Target, a DUF1488 family protein from Rhodospirillales: MSLQFLGETGVYLPQKDAIRITALTVGAHIGCLATRSALSAIGCSRDDPPRKLVDRFEQNRLLFEIAAMIKYRRSTNPNVSMLLISDEDLKTLEPTPRETTATLPASGAAPRKARRRPAHLR

Starting nanobody, numbered sequentially along the chain: QVQLQESGGGLVQAGGSLRLSCAASERLSRNTFMGWFRQGPGKEREFAAAIRLRDGSTYYADSVKGRFTISRDNDKNTVYLQMNSLKPDDTAVYYCAALLILRDPVSGIISSANYWGQGTQVTVSS

Modelled complex:
Amino acid sequence: MSLQFLGETGVYLPQKDAIRITALTVGAHIGCLATRSALSAIGCSRDDPPRKLVDRFEQNRLLFEIAAMIKYRRSTNPNVSMLLISDEDLKTLEPTPRETTATLPASGAAPRKARRRPAHLR
Amino acid sequence: QVQLQESGGGLVQAGGSLRLSCAASERLSRNTFMGWFRQGPGKEREFAAAIRLRDGSTYYADSVKGRFTISRDNDKNTVYLQMNSLKPDDTAVYYCAALLILRDPVSGIISSANYWGQGTQVTVSS
Repeated sequence: MSLQFLGETGVYLPQKDAIRITALTVGAHIGCLATRSALSAIGCSRDDPPRKLVDRFEQNRLLFEIAAMIKYRRSTNPNVSMLLISDEDLKTLEPTPRETTATLPASGAAPRKARRRPAHLR
Repeated sequence: QVQLQESGGGLVQAGGSLRLSCAASERLSRNTFMGWFRQGPGKEREFAAAIRLRDGSTYYADSVKGRFTISRDNDKNTVYLQMNSLKPDDTAVYYCAALLILRDPVSGIISSANYWGQGTQVTVSS
């Protein structure tokens, strides 16, 4: 089974201090949570308001989706309903130290999924 | 900016094969994942396959494992997706993607950039 990400904007959950996105497997939803340690690893500060946390997460969304897919593949629990993505999970994607730069090029936008909303809801 | 160009899509009968290509406009760093996502009719985008350019490690969605093979040609800045034993459920727009990951050597902060192709249609008829 693969994870199918829904593409909706991540939701900050104050109770878990994490950002959740949802993925589907066969007949089930899996919550993928970017934990505080992962958000800190991508440069979020403890004082950042939820909107800024979400913005930073969305700028790195594919990073988190790849980390989640790799973690899901290694899972031994067939009934997993939630994946926590920590800074250590991001480290499994580890950058090569000698290829690190101070600046990345601006990211291109991911293609939006095909427009499936009925255009006439409003 | 990095541009990704997919090719190789088309119409094929069930049980058939196709090979997708994704060429990057420039050499990408070795700490890059390149791969394929797909979006079928009425479905959300889903991961299909990826390869880490540094060591050639491959990653597959369960739905394609054993049927699809991702490979790379670093000299041509190109990755390939060989799709065998195609099924109607494999019908989708296939998007090439690249995820560049860097870590600031002073702060330790992880940064990423991603790049997407425009997509190529694969249609599998019964």

All structures and effects described here come from computational prediction, not from measurement.

## Step 1: R54Y and Y59F

These CDR2 mutations leave predicted binding essentially unchanged and are not kept. Tyr54 rests against target Pro95, which arginine only grazed. Phe59 keeps the contact with target Ile70 and adds Arg73, suggesting that this position can do without the tyrosine hydroxyl.

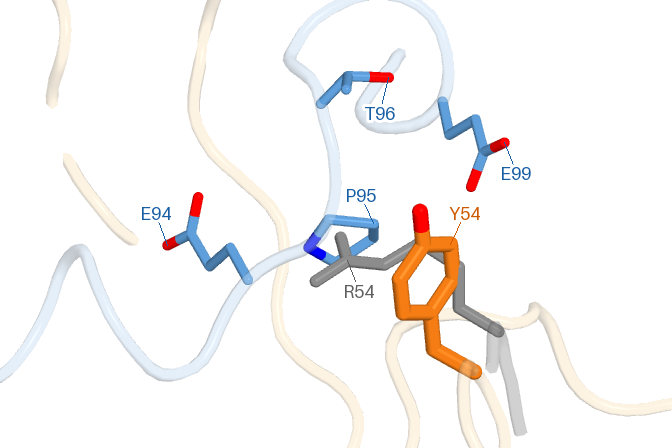
R54Y near target Glu94, Pro95 and Thr96, with the old side chain gray, the new one orange and target residues blue. Only one of the repeated predictions is pictured each time, with dashes for its possible hydrogen bonds; the text counts only contacts that most of the models share.

## Step 2: I101R

With I101R in CDR3, predicted affinity falls. Arginine retains isoleucine's contacts with target Leu63 and Leu93 and adds hydrogen bonds to the backbone of Leu90 and Lys91. However, the nanobody shifts and loses contacts elsewhere. A charge among these leucines may cost more than the hydrogen bonds repay.

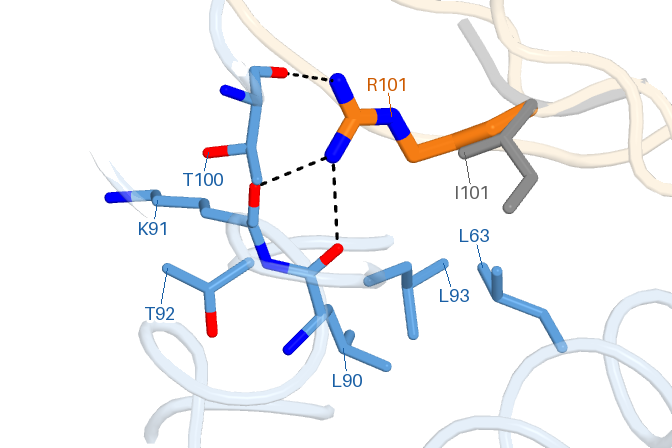
I101R beside target Leu63, Leu90, Lys91 and Leu93, with the old binder overlaid on the new pose.

## Step 3: L100G and L102G

Replacing both CDR3 leucines with glycine is predicted to be tolerated, without a gain. Their packing against target Thr100 and Leu104 largely disappears, while binder Val2 and Tyr115 pick up target Pro105. These loop contacts appear dispensable or replaceable. The starting design remains the running best.

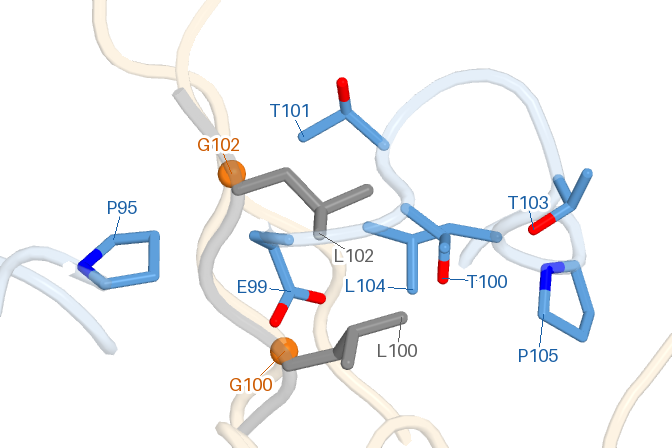
L100G and L102G near target Thr100, Thr101 and Leu104.

## Step 4: L99F and R103K

This CDR3 pair is favored by the calculation and becomes the running best. Phe99 keeps leucine's contacts with target Leu62 and Ile66 but gives up Leu63. Lys103 still lies against target Pro95 and adds a salt bridge to Glu94. The charge pairing is a plausible benefit, but the pose also moves, and neither mutation can be credited from this step.

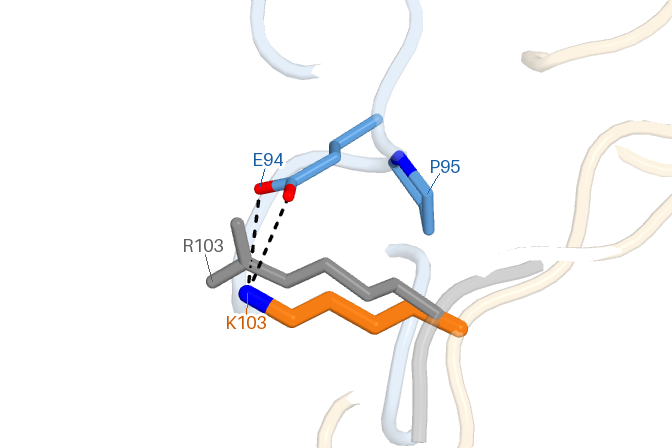
R103K beside target Glu94 and Pro95, with the old binder overlaid on the new pose.

## Step 5: I109S and S111R

Predicted binding is reduced by these CDR3 mutations. Ile109 packs against target Ile42 and Gly43, which the small, polar serine hardly reaches. Arg111, like serine before it, only brushes target Asn60. Lost hydrophobic packing is a likely cause, though the arginine may contribute.

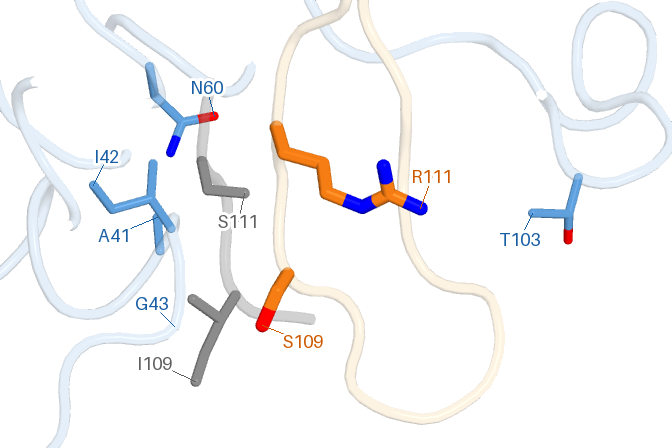
I109S and S111R near target Ile42, Gly43 and Asn60.

## Step 6: R52G

R52G in CDR2 is predicted to destabilize the complex. Arginine donates a hydrogen bond to the backbone of target Leu93, whereas glycine makes no lasting contact. Binder Asn31 also loses its bond to that backbone as the pose shifts. Position 52 seems to need a side chain that reaches the target.

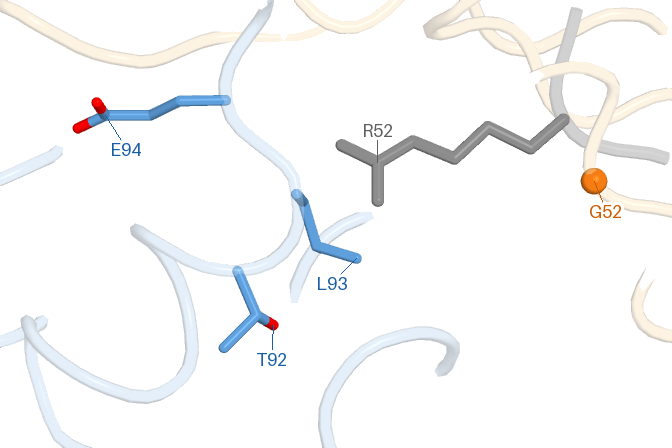
R52G beside target Thr92, Leu93 and Glu94.

## Step 7: F33G and I101V

Predicted affinity falls sharply with this pair. Phe33 in CDR1 covers target Ile66, Ile70 and Leu93, and glycine gives up all three. The shorter Val101 keeps target Leu93 but trades Leu63 for Pro95. Both mutations remove nonpolar bulk from the same hydrophobic surface, which probably explains the loss.

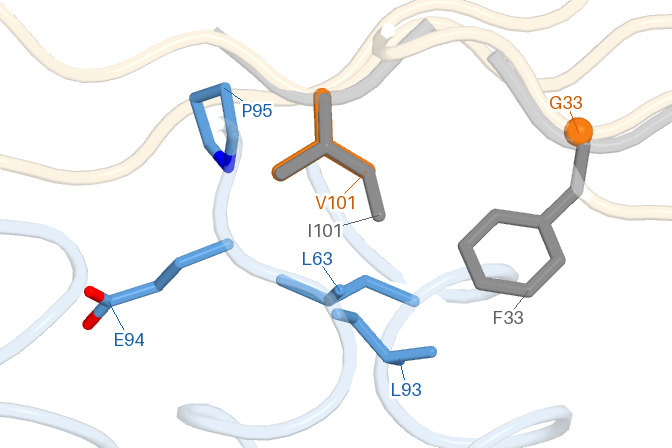
F33G and I101V near target Leu63, Leu93 and Pro95, with the old binder overlaid on the new pose.

## Step 8: S29Y and S111E

The calculation strongly disfavors S29Y in CDR1 combined with S111E in CDR3. Position 29 goes from grazing target Leu104 to grazing Glu99 and Thr103, and position 111 stays in marginal contact with target Asn60. The pose changes, but such faint contacts do not explain so large an effect.

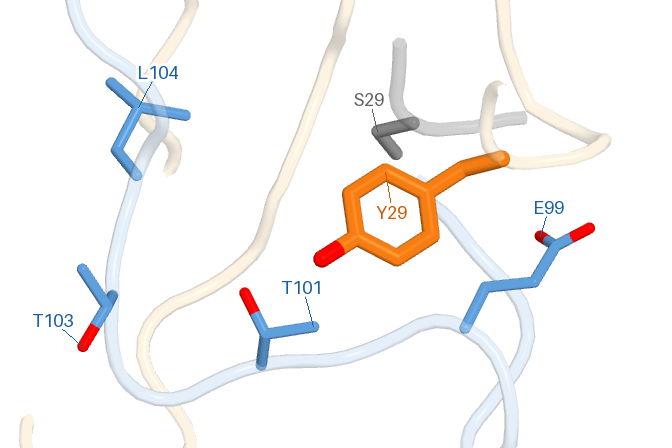
S29Y near target Glu99, Thr103 and Leu104.

## Step 9: R52W and S112T

Together these mutations are predicted to be advantageous, and they join the running best. Trp52 exchanges arginine's hydrogen bond for packing against target Ile70 and Leu93. In CDR3, Thr112 gives up a backbone hydrogen bond to target Asn60 and settles against Leu63. An indole ring and an extra methyl group both plausibly suit this hydrophobic surface, although their contributions are not separated.

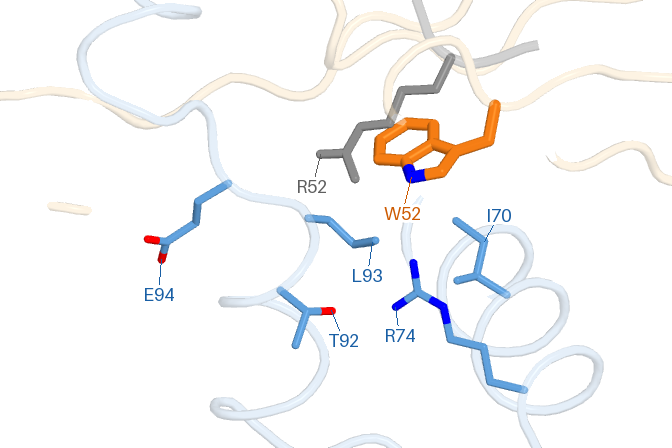
R52W near target Ile70, Arg74 and Leu93.

## Step 10: E26D and F99Q

This combination is predicted to be severely damaging. Neither residue at CDR1 position 26 holds a steady target contact. Gln99 still touches target Leu62 and Ile66, but places a polar amide where a nonpolar ring sat. That mismatch may be costly, though an indirect effect of Asp26 cannot be excluded.

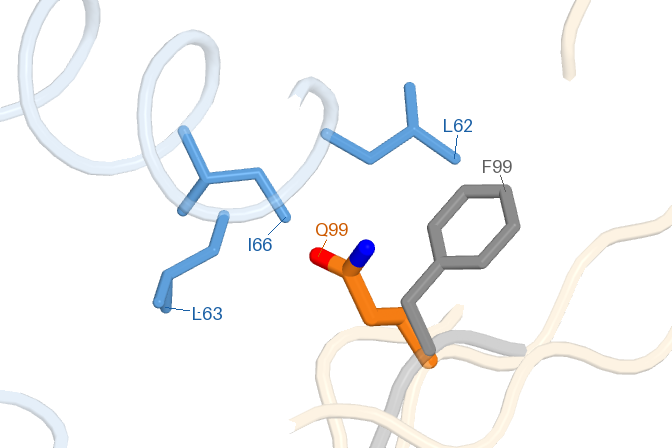
F99Q beside target Leu62, Leu63 and Ile66.

## Step 11: S29V and Y59D

With S29V and Y59D, predicted affinity falls. Val29 gains a contact with target Ala102. Asp59 forms a salt bridge with target Arg73, but abandons tyrosine's packing against Met69, Ile70 and Arg73. Since phenylalanine was tolerated in step 1, the aromatic ring seems more useful here than a charge pair.

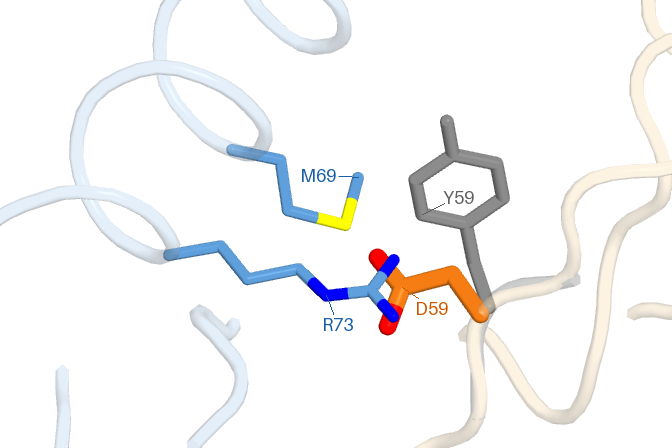
Y59D beside target Met69 and Arg73, with the old binder overlaid on the new pose.

## Step 12: D55G and Y115K

Predicted binding is greatly reduced by these mutations. Gly55 in CDR2 removes aspartate's salt bridge to target Arg74, the clearest direct loss. Position 115 in CDR3 has no stable target contact as tyrosine or lysine, so any effect there would probably be indirect, perhaps through loop shape.

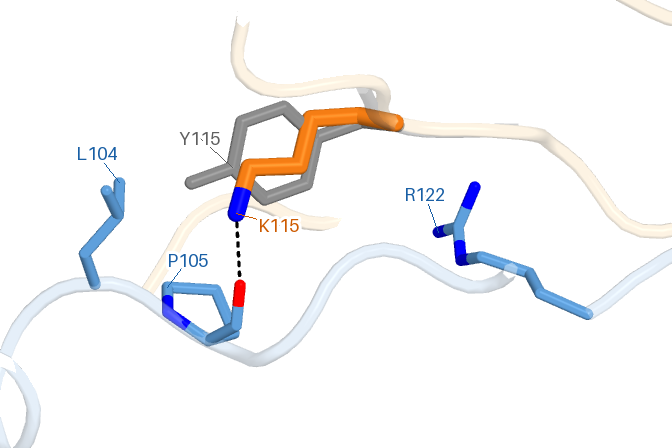
Y115K near target Leu104, Pro105 and Arg122, with the old binder overlaid on the new pose.

## Step 13: E26D and S111G

This pair is heavily disfavored by the calculation, and no reliable binding arrangement emerges. In the running best, Glu26 makes no steady contact and Ser111 only skims target Asn60, so the contacts offer no explanation. Both mutated positions have appeared in earlier unfavorable pairs, but neither has been changed alone.

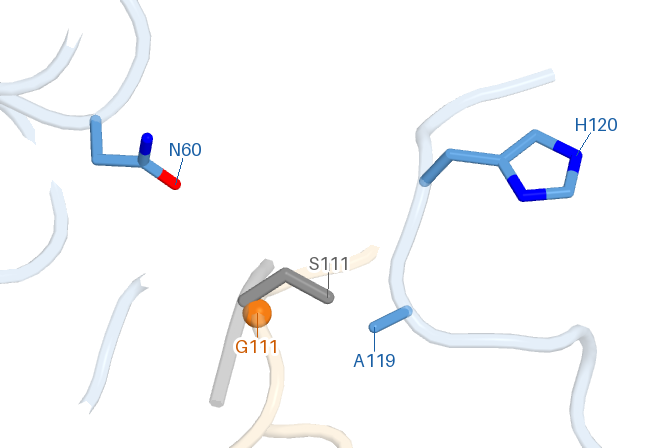
S111G near target Asn60, with the variant overlaid on the earlier design's pose.

## Step 14: I110E

On its own, I110E in CDR3 is predicted to destabilize the complex severely, leaving its pose uncertain. Ile110 makes a backbone-to-backbone hydrogen bond with target Ala41 and packs against Leu63, Leu90 and Glu94. Glutamate would put a negative charge between leucines and near another acid, a likely reason for the loss.

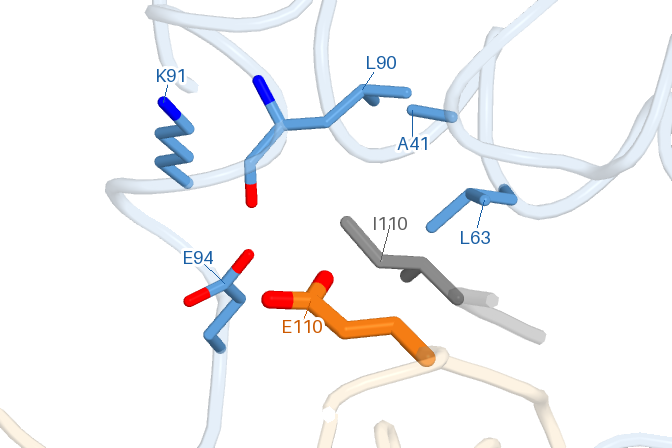
I110E near target Ala41, Leu63, Leu90 and Glu94, with the variant overlaid on the earlier design's pose.

## Step 15: F99L

Restoring leucine at position 99 leaves predicted binding about unchanged, so the running best keeps phenylalanine. Both side chains pack against target Leu62 and Ile66, suggesting that hydrophobic character matters more than aromaticity. This hints that Lys103 supplied the gain in step 4, although the surrounding design has since changed.

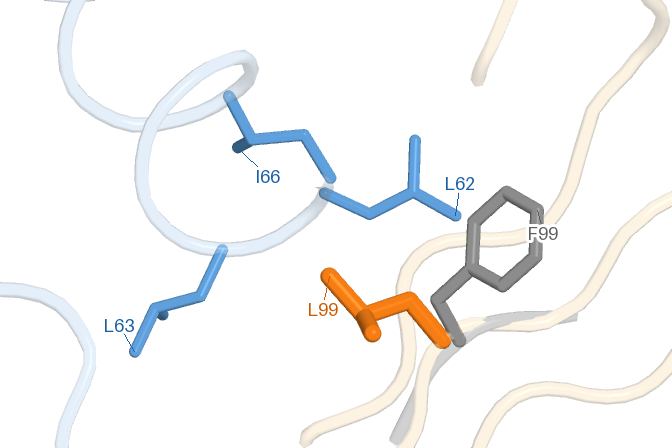
F99L beside target Leu62, Leu63 and Ile66.

## Step 16: A113D

Predicted affinity rises with A113D in CDR3, and the mutation is kept. Alanine has no steady target contact, whereas aspartate forms salt bridges with target Arg98 and Lys113. As the pose adjusts, binder Arg54 also pairs with target Glu94. The gain probably comes from matching nearby positive charges without sacrificing a hydrophobic contact at this position.

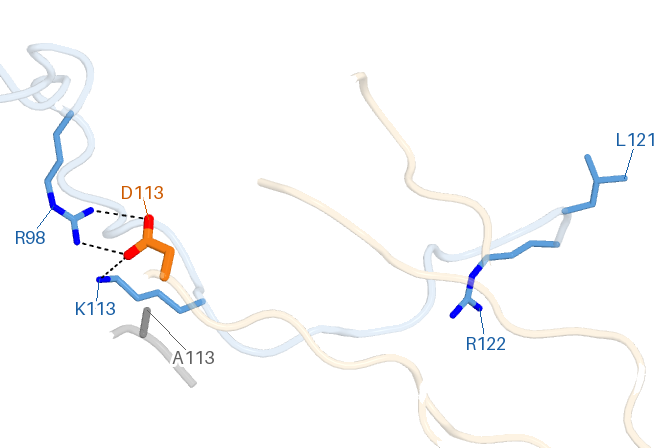
A113D near target Arg98 and Lys113.

## What this target wants

The best design carries R52W, L99F, R103K, S112T and A113D. Its predicted binding is much improved over the start, and its interface is modelled with confidence.

Final sequence: QVQLQESGGGLVQAGGSLRLSCAASERLSRNTFMGWFRQGPGKEREFAAAIWLRDGSTYYADSVKGRFTISRDNDKNTVYLQMNSLKPDDTAVYYCAAFLILKDPVSGIISTDNYWGQGTQVTVSS

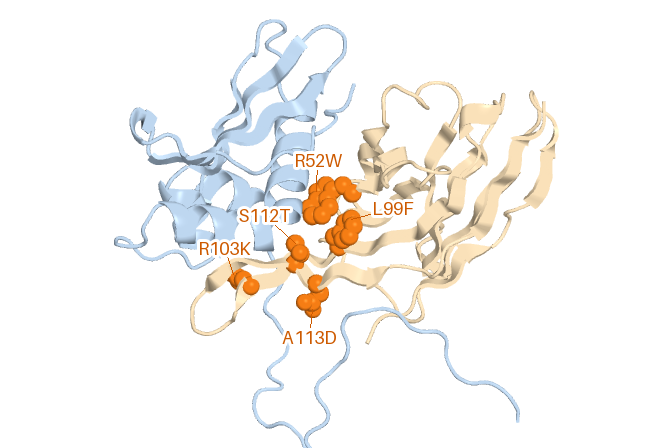
The final complex, with the target pale blue, the binder pale orange and the side chains that differ from the start shown as orange spheres.

The predictions favor nonpolar coverage of the target's helical surface, formed by Leu62, Leu63, Ile66, Met69, Ile70, Leu90 and Leu93. On the binder, that means aromatic rings at 33, 52 and 59, phenylalanine or leucine at 99, and isoleucine at 101 and 110. Binder Ile109 extends the coverage to target Ile42, and Thr112 adds to it at Leu63.

Around this core, they favor complementary charges: binder Asp55 facing target Arg74, and binder Asp113 facing target Arg98 and Lys113. Binder Lys103 ends up lying along target Pro95 and Pro97, with backbone hydrogen bonds to that loop, while binder Arg54 pairs with target Glu94. Apart from positions 52, 99, 101, 110 and 113, the evidence comes only from paired mutations and is less certain.

The predictions argue against stripping the core side chains or making them polar or charged, even when a new hydrogen bond or salt bridge results. They also favor leaving binder Glu26 and Ser111 alone, since every variant that changed either fared worse, for reasons the contacts leave unclear.